Substitutions in a minibinder against an antibiotic biosynthesis monooxygenase

The target was an antibiotic biosynthesis monooxygenase from Actinomycetes.

Target sequence: MPILHIEHSITDLDTWLTAFRKFAPAREQAGVLSADVYQPTTDPNYIWVNLHFATADAALQFRTFLMDVVWKSPEASPALAGTPRTEILTEVNF

Starting binder sequence: MSRRSRESSEEEELEERLRRIIRFVKTFIILLVILSPGISEESLMKAIEDFIRFIRRQDRSISEERLERIKRELERIARELLRERRQ

Predicted complex (target, then binder):
Amino acid sequence: MPILHIEHSITDLDTWLTAFRKFAPAREQAGVLSADVYQPTTDPNYIWVNLHFATADAALQFRTFLMDVVWKSPEASPALAGTPRTEILTEVNF
Amino acid sequence: MSRRSRESSEEEELEERLRRIIRFVKTFIILLVILSPGISEESLMKAIEDFIRFIRRQDRSISEERLERIKRELERIARELLRERRQ
């Protein structure tokens, strides 16, 4: 099951969460099945997001949308700081 | 009729994918306008140019005429939402 992993600095969690929750309908329409959100215990101005997709193609498509559209718009990414890092991940079972 | 039927099915799948992309882009624009009270028309038009470029990358076979129609539709939606927000 593919995961689009995203991590970046944020200006503040409340601003980031407000936007994240409000854009949920657009993410769902783009194929995001679920989301997990974390912060490092040592850095409250950093976010880790895992978005779950049914296919790797959907994850790649959404990453392209984030890079080409969302992260270029201060209005769509109001808490974004720094440059996002992304990876398309697959679970490894043991 | 097998080859023509298969090609028609593939074209229908591509069209459905494009419709899904356009739908989530429209939802994104609506949310952007509603949730960003200070957003300018200029910023929205720039975002729409980025959407069109994104759509072109997702469907290499799409005609420029069709992209222009999509762009005009998105611009109309954005302007209407901005006008309604003033009221």

All structures were predicted, and every outcome rested on a computed assessment of the interface that no experiment had checked.

Step 1 applied F28R+R57N to the starting design. Binder F28, in helix 1, had rested against target F23, F65, V70 and A76, and binder R57, in helix 2, had formed a salt bridge with target D68. The variant ranked worse, so the starting design remained the incumbent. The binder took a different pose, with R28 touching only target F65 and N57 making no lasting contact. Putting a charge into a hydrophobic patch was a likely cause, although this step did not separate the substitutions.

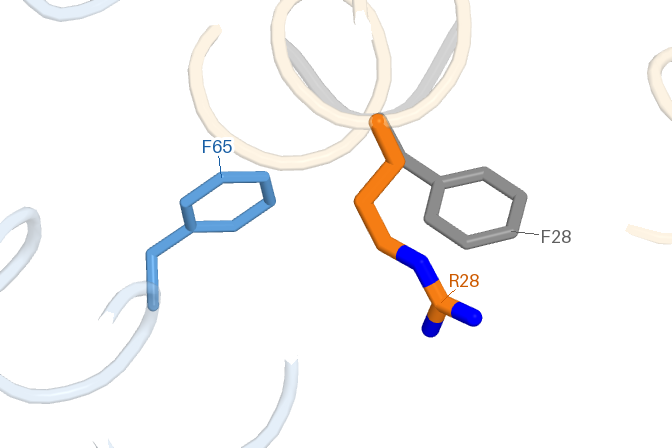
F28R near target F65, with the old binder laid onto the new pose, the old side chain in gray, the new one in orange and the target in blue. These views use one predicted model apiece and draw its polar contacts as dashes; the text goes by what most predictions agree on, which may be fewer bonds.

Step 2 tried I34D in helix 1, where the isoleucine had no consistent contact with the target. This ranked far better and became the incumbent. Binder D34 lay against target K22 and formed a salt bridge with it. Nearby, binder L32 gained contact with target F23 and binder L35 with target A19, while some contacts earlier in the helix lapsed. The gain probably came from giving the lysine an oppositely charged partner in place of an unused hydrophobic side chain.

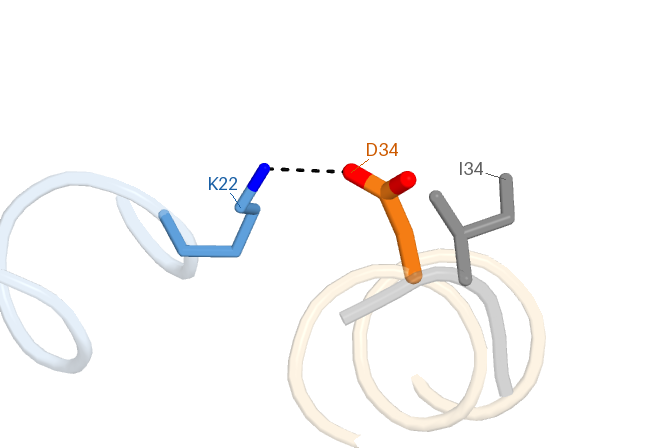
I34D beside target K22.

Step 3 made D34F, replacing the aspartate paired with target K22. The design ranked far worse, and D34 stayed. The phenylalanine found no stable partner, and binder L35 lost target A19 and F23, though it gained a backbone hydrogen bond to target K22. With isoleucine and phenylalanine both well behind aspartate, the position appeared to reward negative charge over hydrophobic bulk.

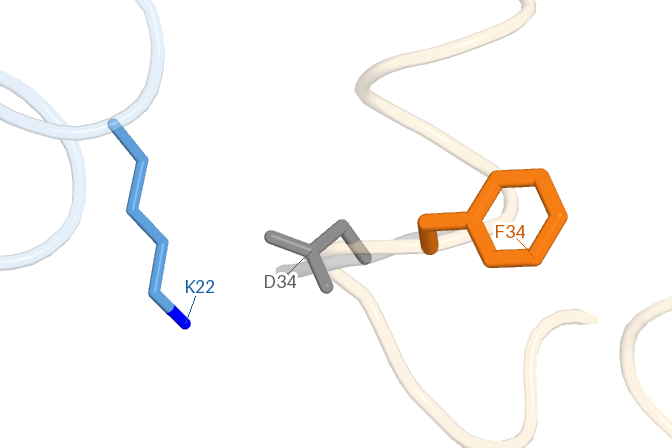
D34F with target K22.

Step 4 introduced L32R in helix 1, where the leucine had touched target F23, E75 and A76. It ranked far worse than the incumbent and was dropped. The arginine made a hydrogen bond to target S73 and a salt bridge with target E75, but the leucine's packing was gone, as were the contacts of binder I39 and S43 with that glutamate. The new polar bonds apparently could not repay the loss of a nonpolar fit.

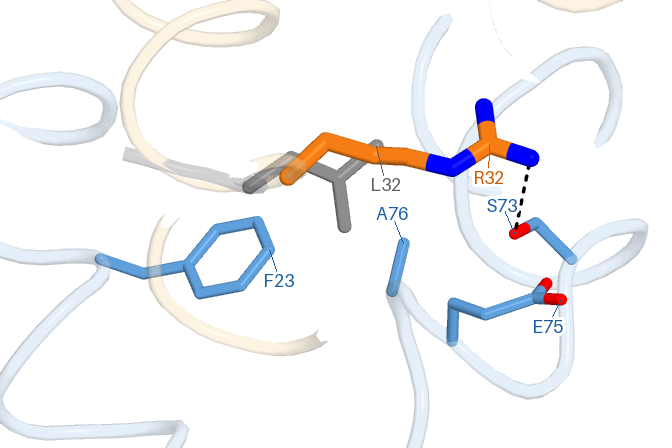
L32R among target F23, S73, E75 and A76.

Step 5 tested A47E in helix 2, at an alanine that had only grazed target V69. The ranking hardly moved, and the substitution was not kept. Binder E47 formed a hydrogen bond with target S73 but sat near the like charge of target E75, which lost its hydrogen bond to binder S43. These effects may have cancelled.

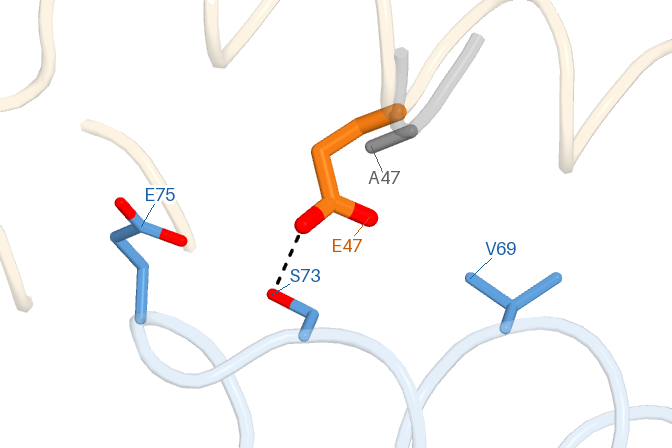
A47E near target V69, S73 and E75.

Step 6 placed L35E at the end of helix 1, where the leucine had leaned on target A19 and F23. The variant ranked about level with the incumbent and was set aside. The glutamate lay against target K22 instead. Nearness to that positive charge may have offset the lost hydrophobic contact.

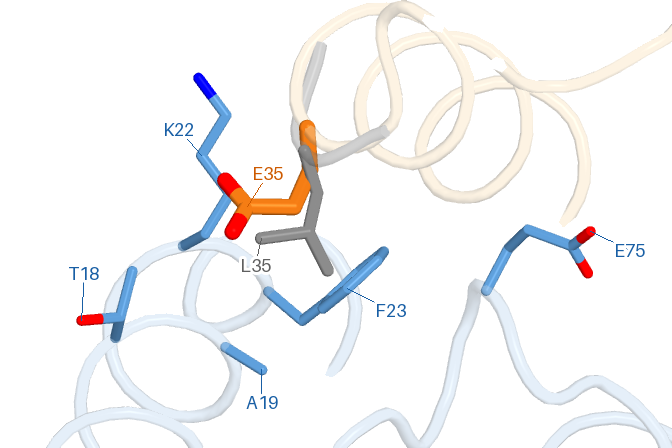
L35E with target T18, A19, K22, F23 and E75.

Step 7 was R23H in helix 1, at an arginine that had just brushed target Q29. No clear change in rank followed, so the arginine remained. The histidine made a hydrogen bond to target Q29, while binder F54 lost touch with target Q61. A surface hydrogen bond competes with water, which could explain why this one added little.

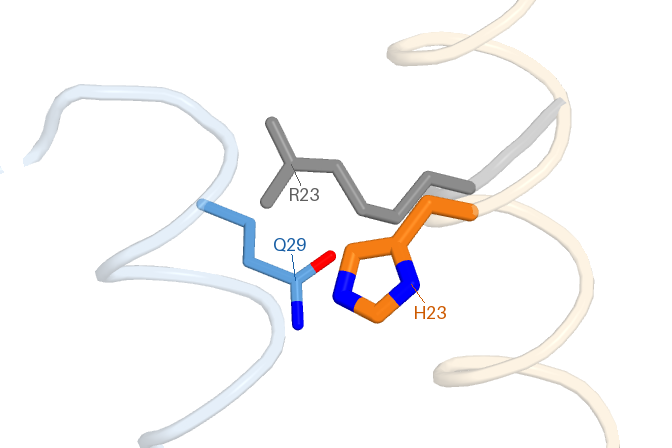
R23H beside target Q29.

Step 8 combined L31M+F54A. In helix 1, binder L31 had contacted target F23 and P25; in helix 2, binder F54 had covered target Q61, T64 and F65. The pair ranked about the same as the incumbent and was not carried forward. The methionine kept the leucine's partners and added target K22, whereas the alanine touched only target D68. Either the ring at position 54 mattered less than its contacts suggested, or the methionine made up for its loss.

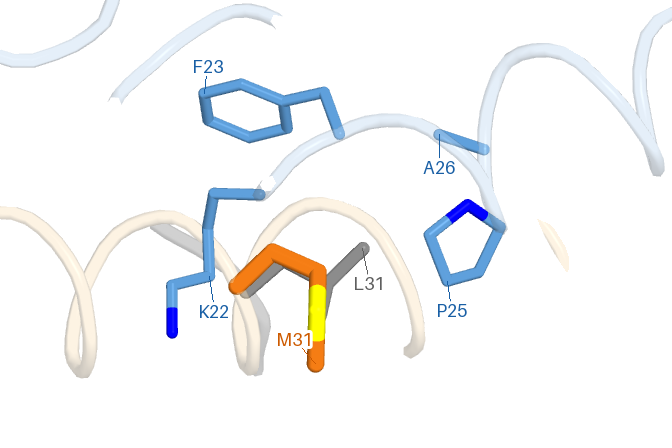
L31M among target K22, F23, P25 and A26.

Step 9 made F28W+L31K, both in helix 1. Binder F28 had sat against target F23, F65 and V70, and binder L31 against target F23 and P25. Ranking far worse, the variant was discarded. The prediction could not place the binder reliably, so there were no new contacts to interpret. A larger ring might have crowded the hydrophobic patch, a lysine might have been costly to bury, or both.

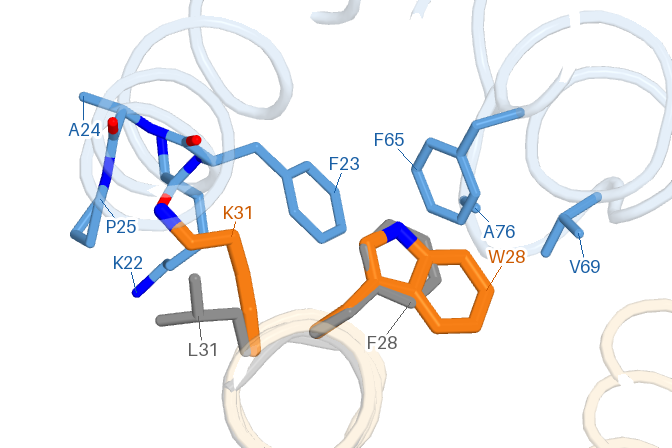
F28W+L31K laid onto the earlier design's pose, with target K22, F23, A24, P25, F65, V69 and A76.

Step 10 tried L32Q, at the helix 1 leucine that met target F23, E75 and A76. The result was a far worse rank, and the leucine was retained. Glutamine held only target A76, and binder L31 and L35 lost target P25 and F23, respectively. Since glutamine is neutral, the trouble in step 4 probably went beyond charge to the loss of a hydrophobic side chain.

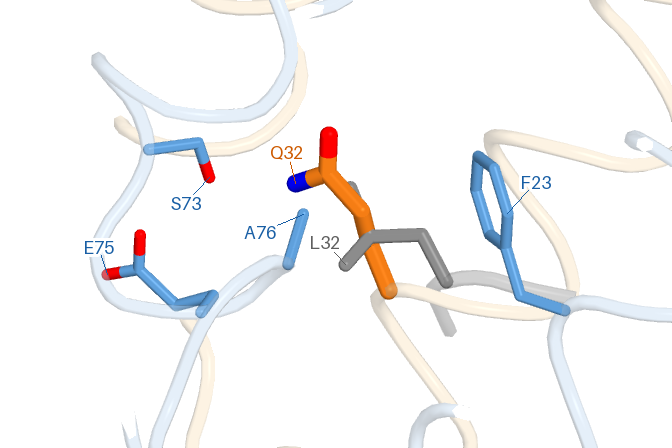
L32Q with target F23, S73, E75 and A76.

Step 11 tested L32K+K46Q, changing that same leucine along with a helix 2 lysine that had no regular target partner. This design ranked far worse and left the incumbent in place. Like the arginine before it, binder K32 bonded to target S73 and E75 while giving up the leucine's packing. Binder Q46 remained uninvolved. The earlier single substitutions made position 32 the likelier source of the decline.

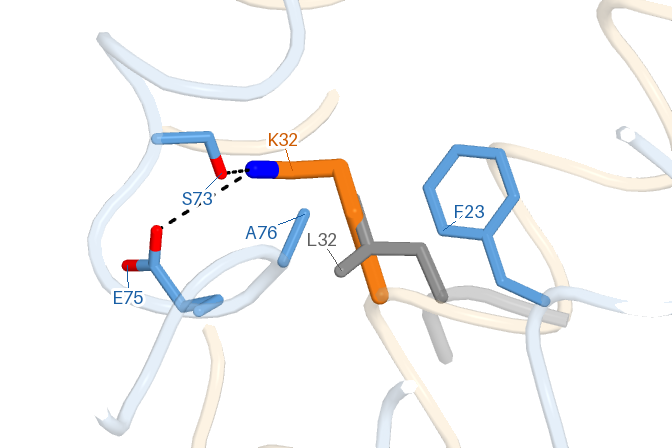
L32K near target F23, S73, E75 and A76.

Step 12 introduced R57Q, at the helix 2 arginine that formed a salt bridge with target D68. Its rank was essentially unchanged, and it was not adopted. The glutamine only skimmed target T64 and D68. This salt bridge therefore seemed dispensable, which pointed to F28R as the more probable problem in step 1, though asparagine itself was not tested alone.

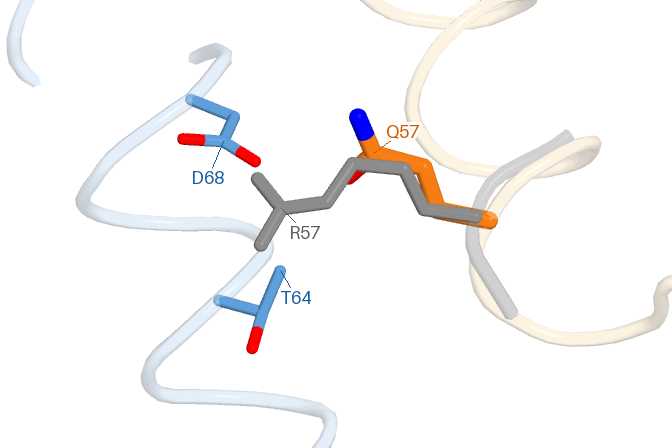
R57Q beside target T64 and D68.

Step 13 reversed two charges with E16R+R86D, in helices 1 and 3. Neither original residue had engaged the target consistently. The variant roughly tied with the incumbent, which stayed. The new residues were also outside the interface, and some packing shifts elsewhere had no evident net effect.

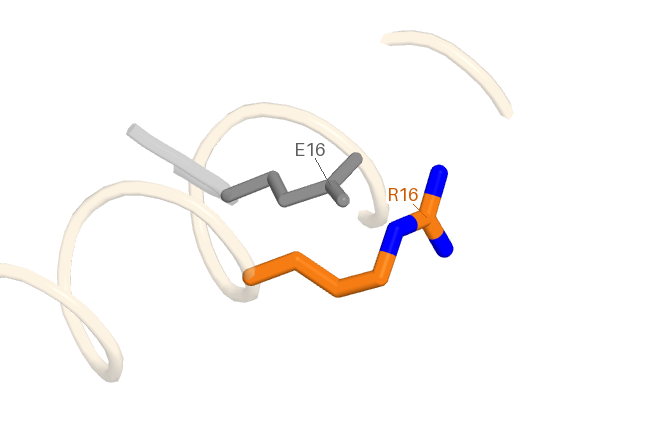
E16R, with no target residue close enough to be drawn.

Step 14 applied L35F+F51M. Binder L35, in helix 1, had touched target A19 and F23, and binder F51, in helix 2, had touched target F65 and V69. The combination ranked better, and both substitutions joined D34 in the new incumbent. Binder F35 spread across target T18, A19, K22, F23 and P78, while binder M51 kept only target V69. Elsewhere, binder F24 reached target F62, binder L31 reached target A26, and binder Q58 gained a hydrogen bond to target Q61. The broad ring may have covered surface that leucine could not, and the flexible methionine may have let the helices settle, but neither substitution was isolated.

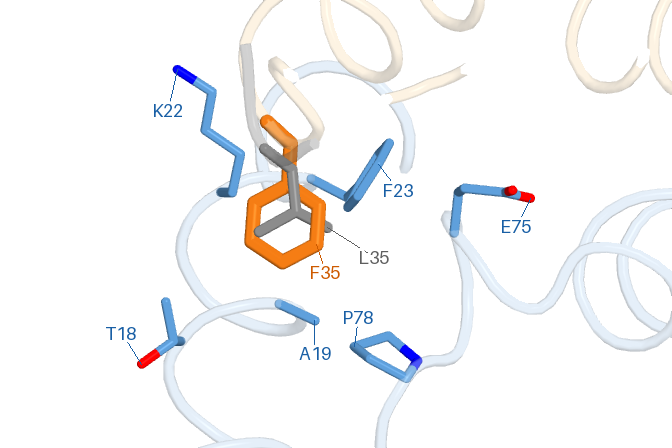
L35F among target T18, A19, K22, F23, E75 and P78.

Step 15 made D50G in helix 2, removing a side chain that had rested on target V69. The design ranked much as before, so the aspartate stayed. Glycine had only marginal contact with target D68 and V69, suggesting that the aspartate's packing had contributed little.

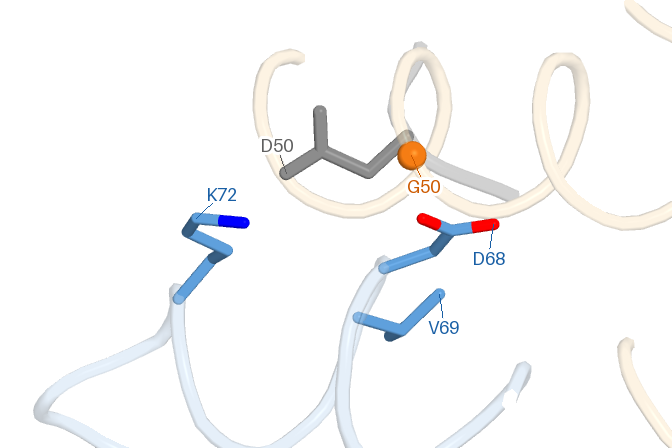
D50G near target D68, V69 and K72.

Step 16 was Q58T+R76D. Binder Q58, in helix 2, had made a hydrogen bond to target Q61, and binder R76, in helix 3, had no persistent contact. The pair ranked neither clearly better nor worse and was not kept. The threonine lay against target Q61, the aspartate found no partner, and binder R53 came near the like charge of target K72. The hydrogen bond did not appear essential.

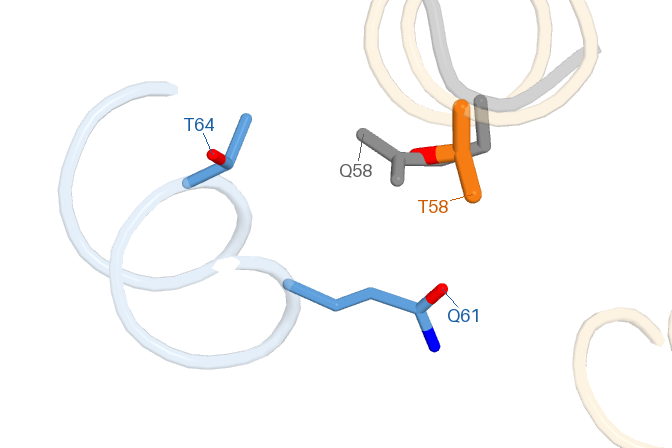
Q58T beside target Q61 and T64.

Step 17 tried E68R in binder helix 3, at a glutamate outside the interface. The ranking stayed about where it was, and the incumbent stood. The arginine made no sustained target contact either, which probably explained the indifference to its charge.

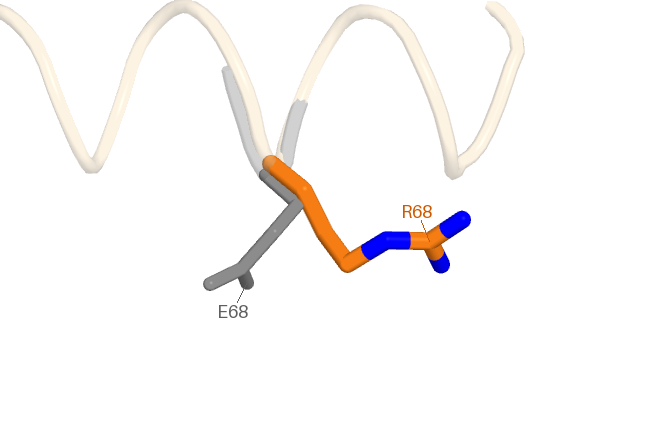
E68R, with no target residue near enough to show.

The best design overall came from step 14 and carried I34D+L35F+F51M. It ranked far better than the start, and its interface was predicted with confidence.

Final binder sequence: MSRRSRESSEEEELEERLRRIIRFVKTFIILLVDFSPGISEESLMKAIEDMIRFIRRQDRSISEERLERIKRELERIARELLRERRQ

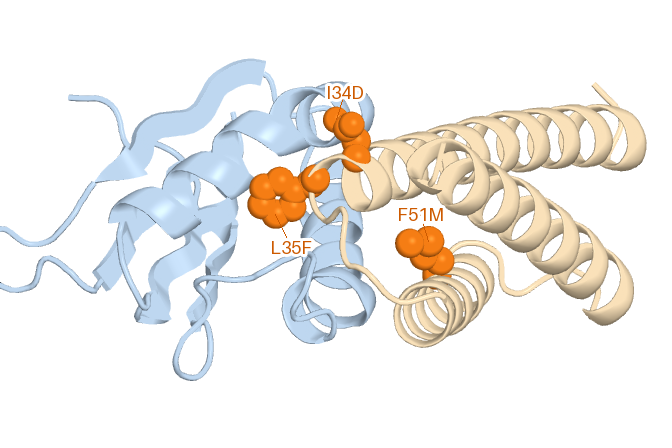
The whole final complex, with the target in pale blue, the binder in pale orange and the side chains that differ from the start as orange spheres.

Against this target, the predictions favored a hydrophobic face on binder helix 1, built from F24, F28, L31, L32 and F35, lying across the patch around target F23 and F65. Beside it they favored an acidic side chain at binder position 34, paired with target K22, which gave the clearest single gain. Leucine at binder position 32 ranked far above arginine, glutamine or the lysine-bearing variant, even where a replacement made a new salt bridge. An aromatic ring at position 35 was favored together with methionine at 51, although glutamate at 35 did about as well as leucine. Binder F24, and binder T27 with its hydrogen bond to target Q29, were never varied, so their roles rested on modelled contacts alone.

Binder helix 2 was more forgiving, with variants at positions 47, 50, 54, 57 and 58 leaving the rank about the same, and charge reversals outside the interface brought no gain. The predictions disfavored polar or charged side chains at binder position 32 and hydrophobic ones at 34. On the weaker evidence of paired substitutions, they also argued against charge or extra bulk at position 28 and a positive charge at 31.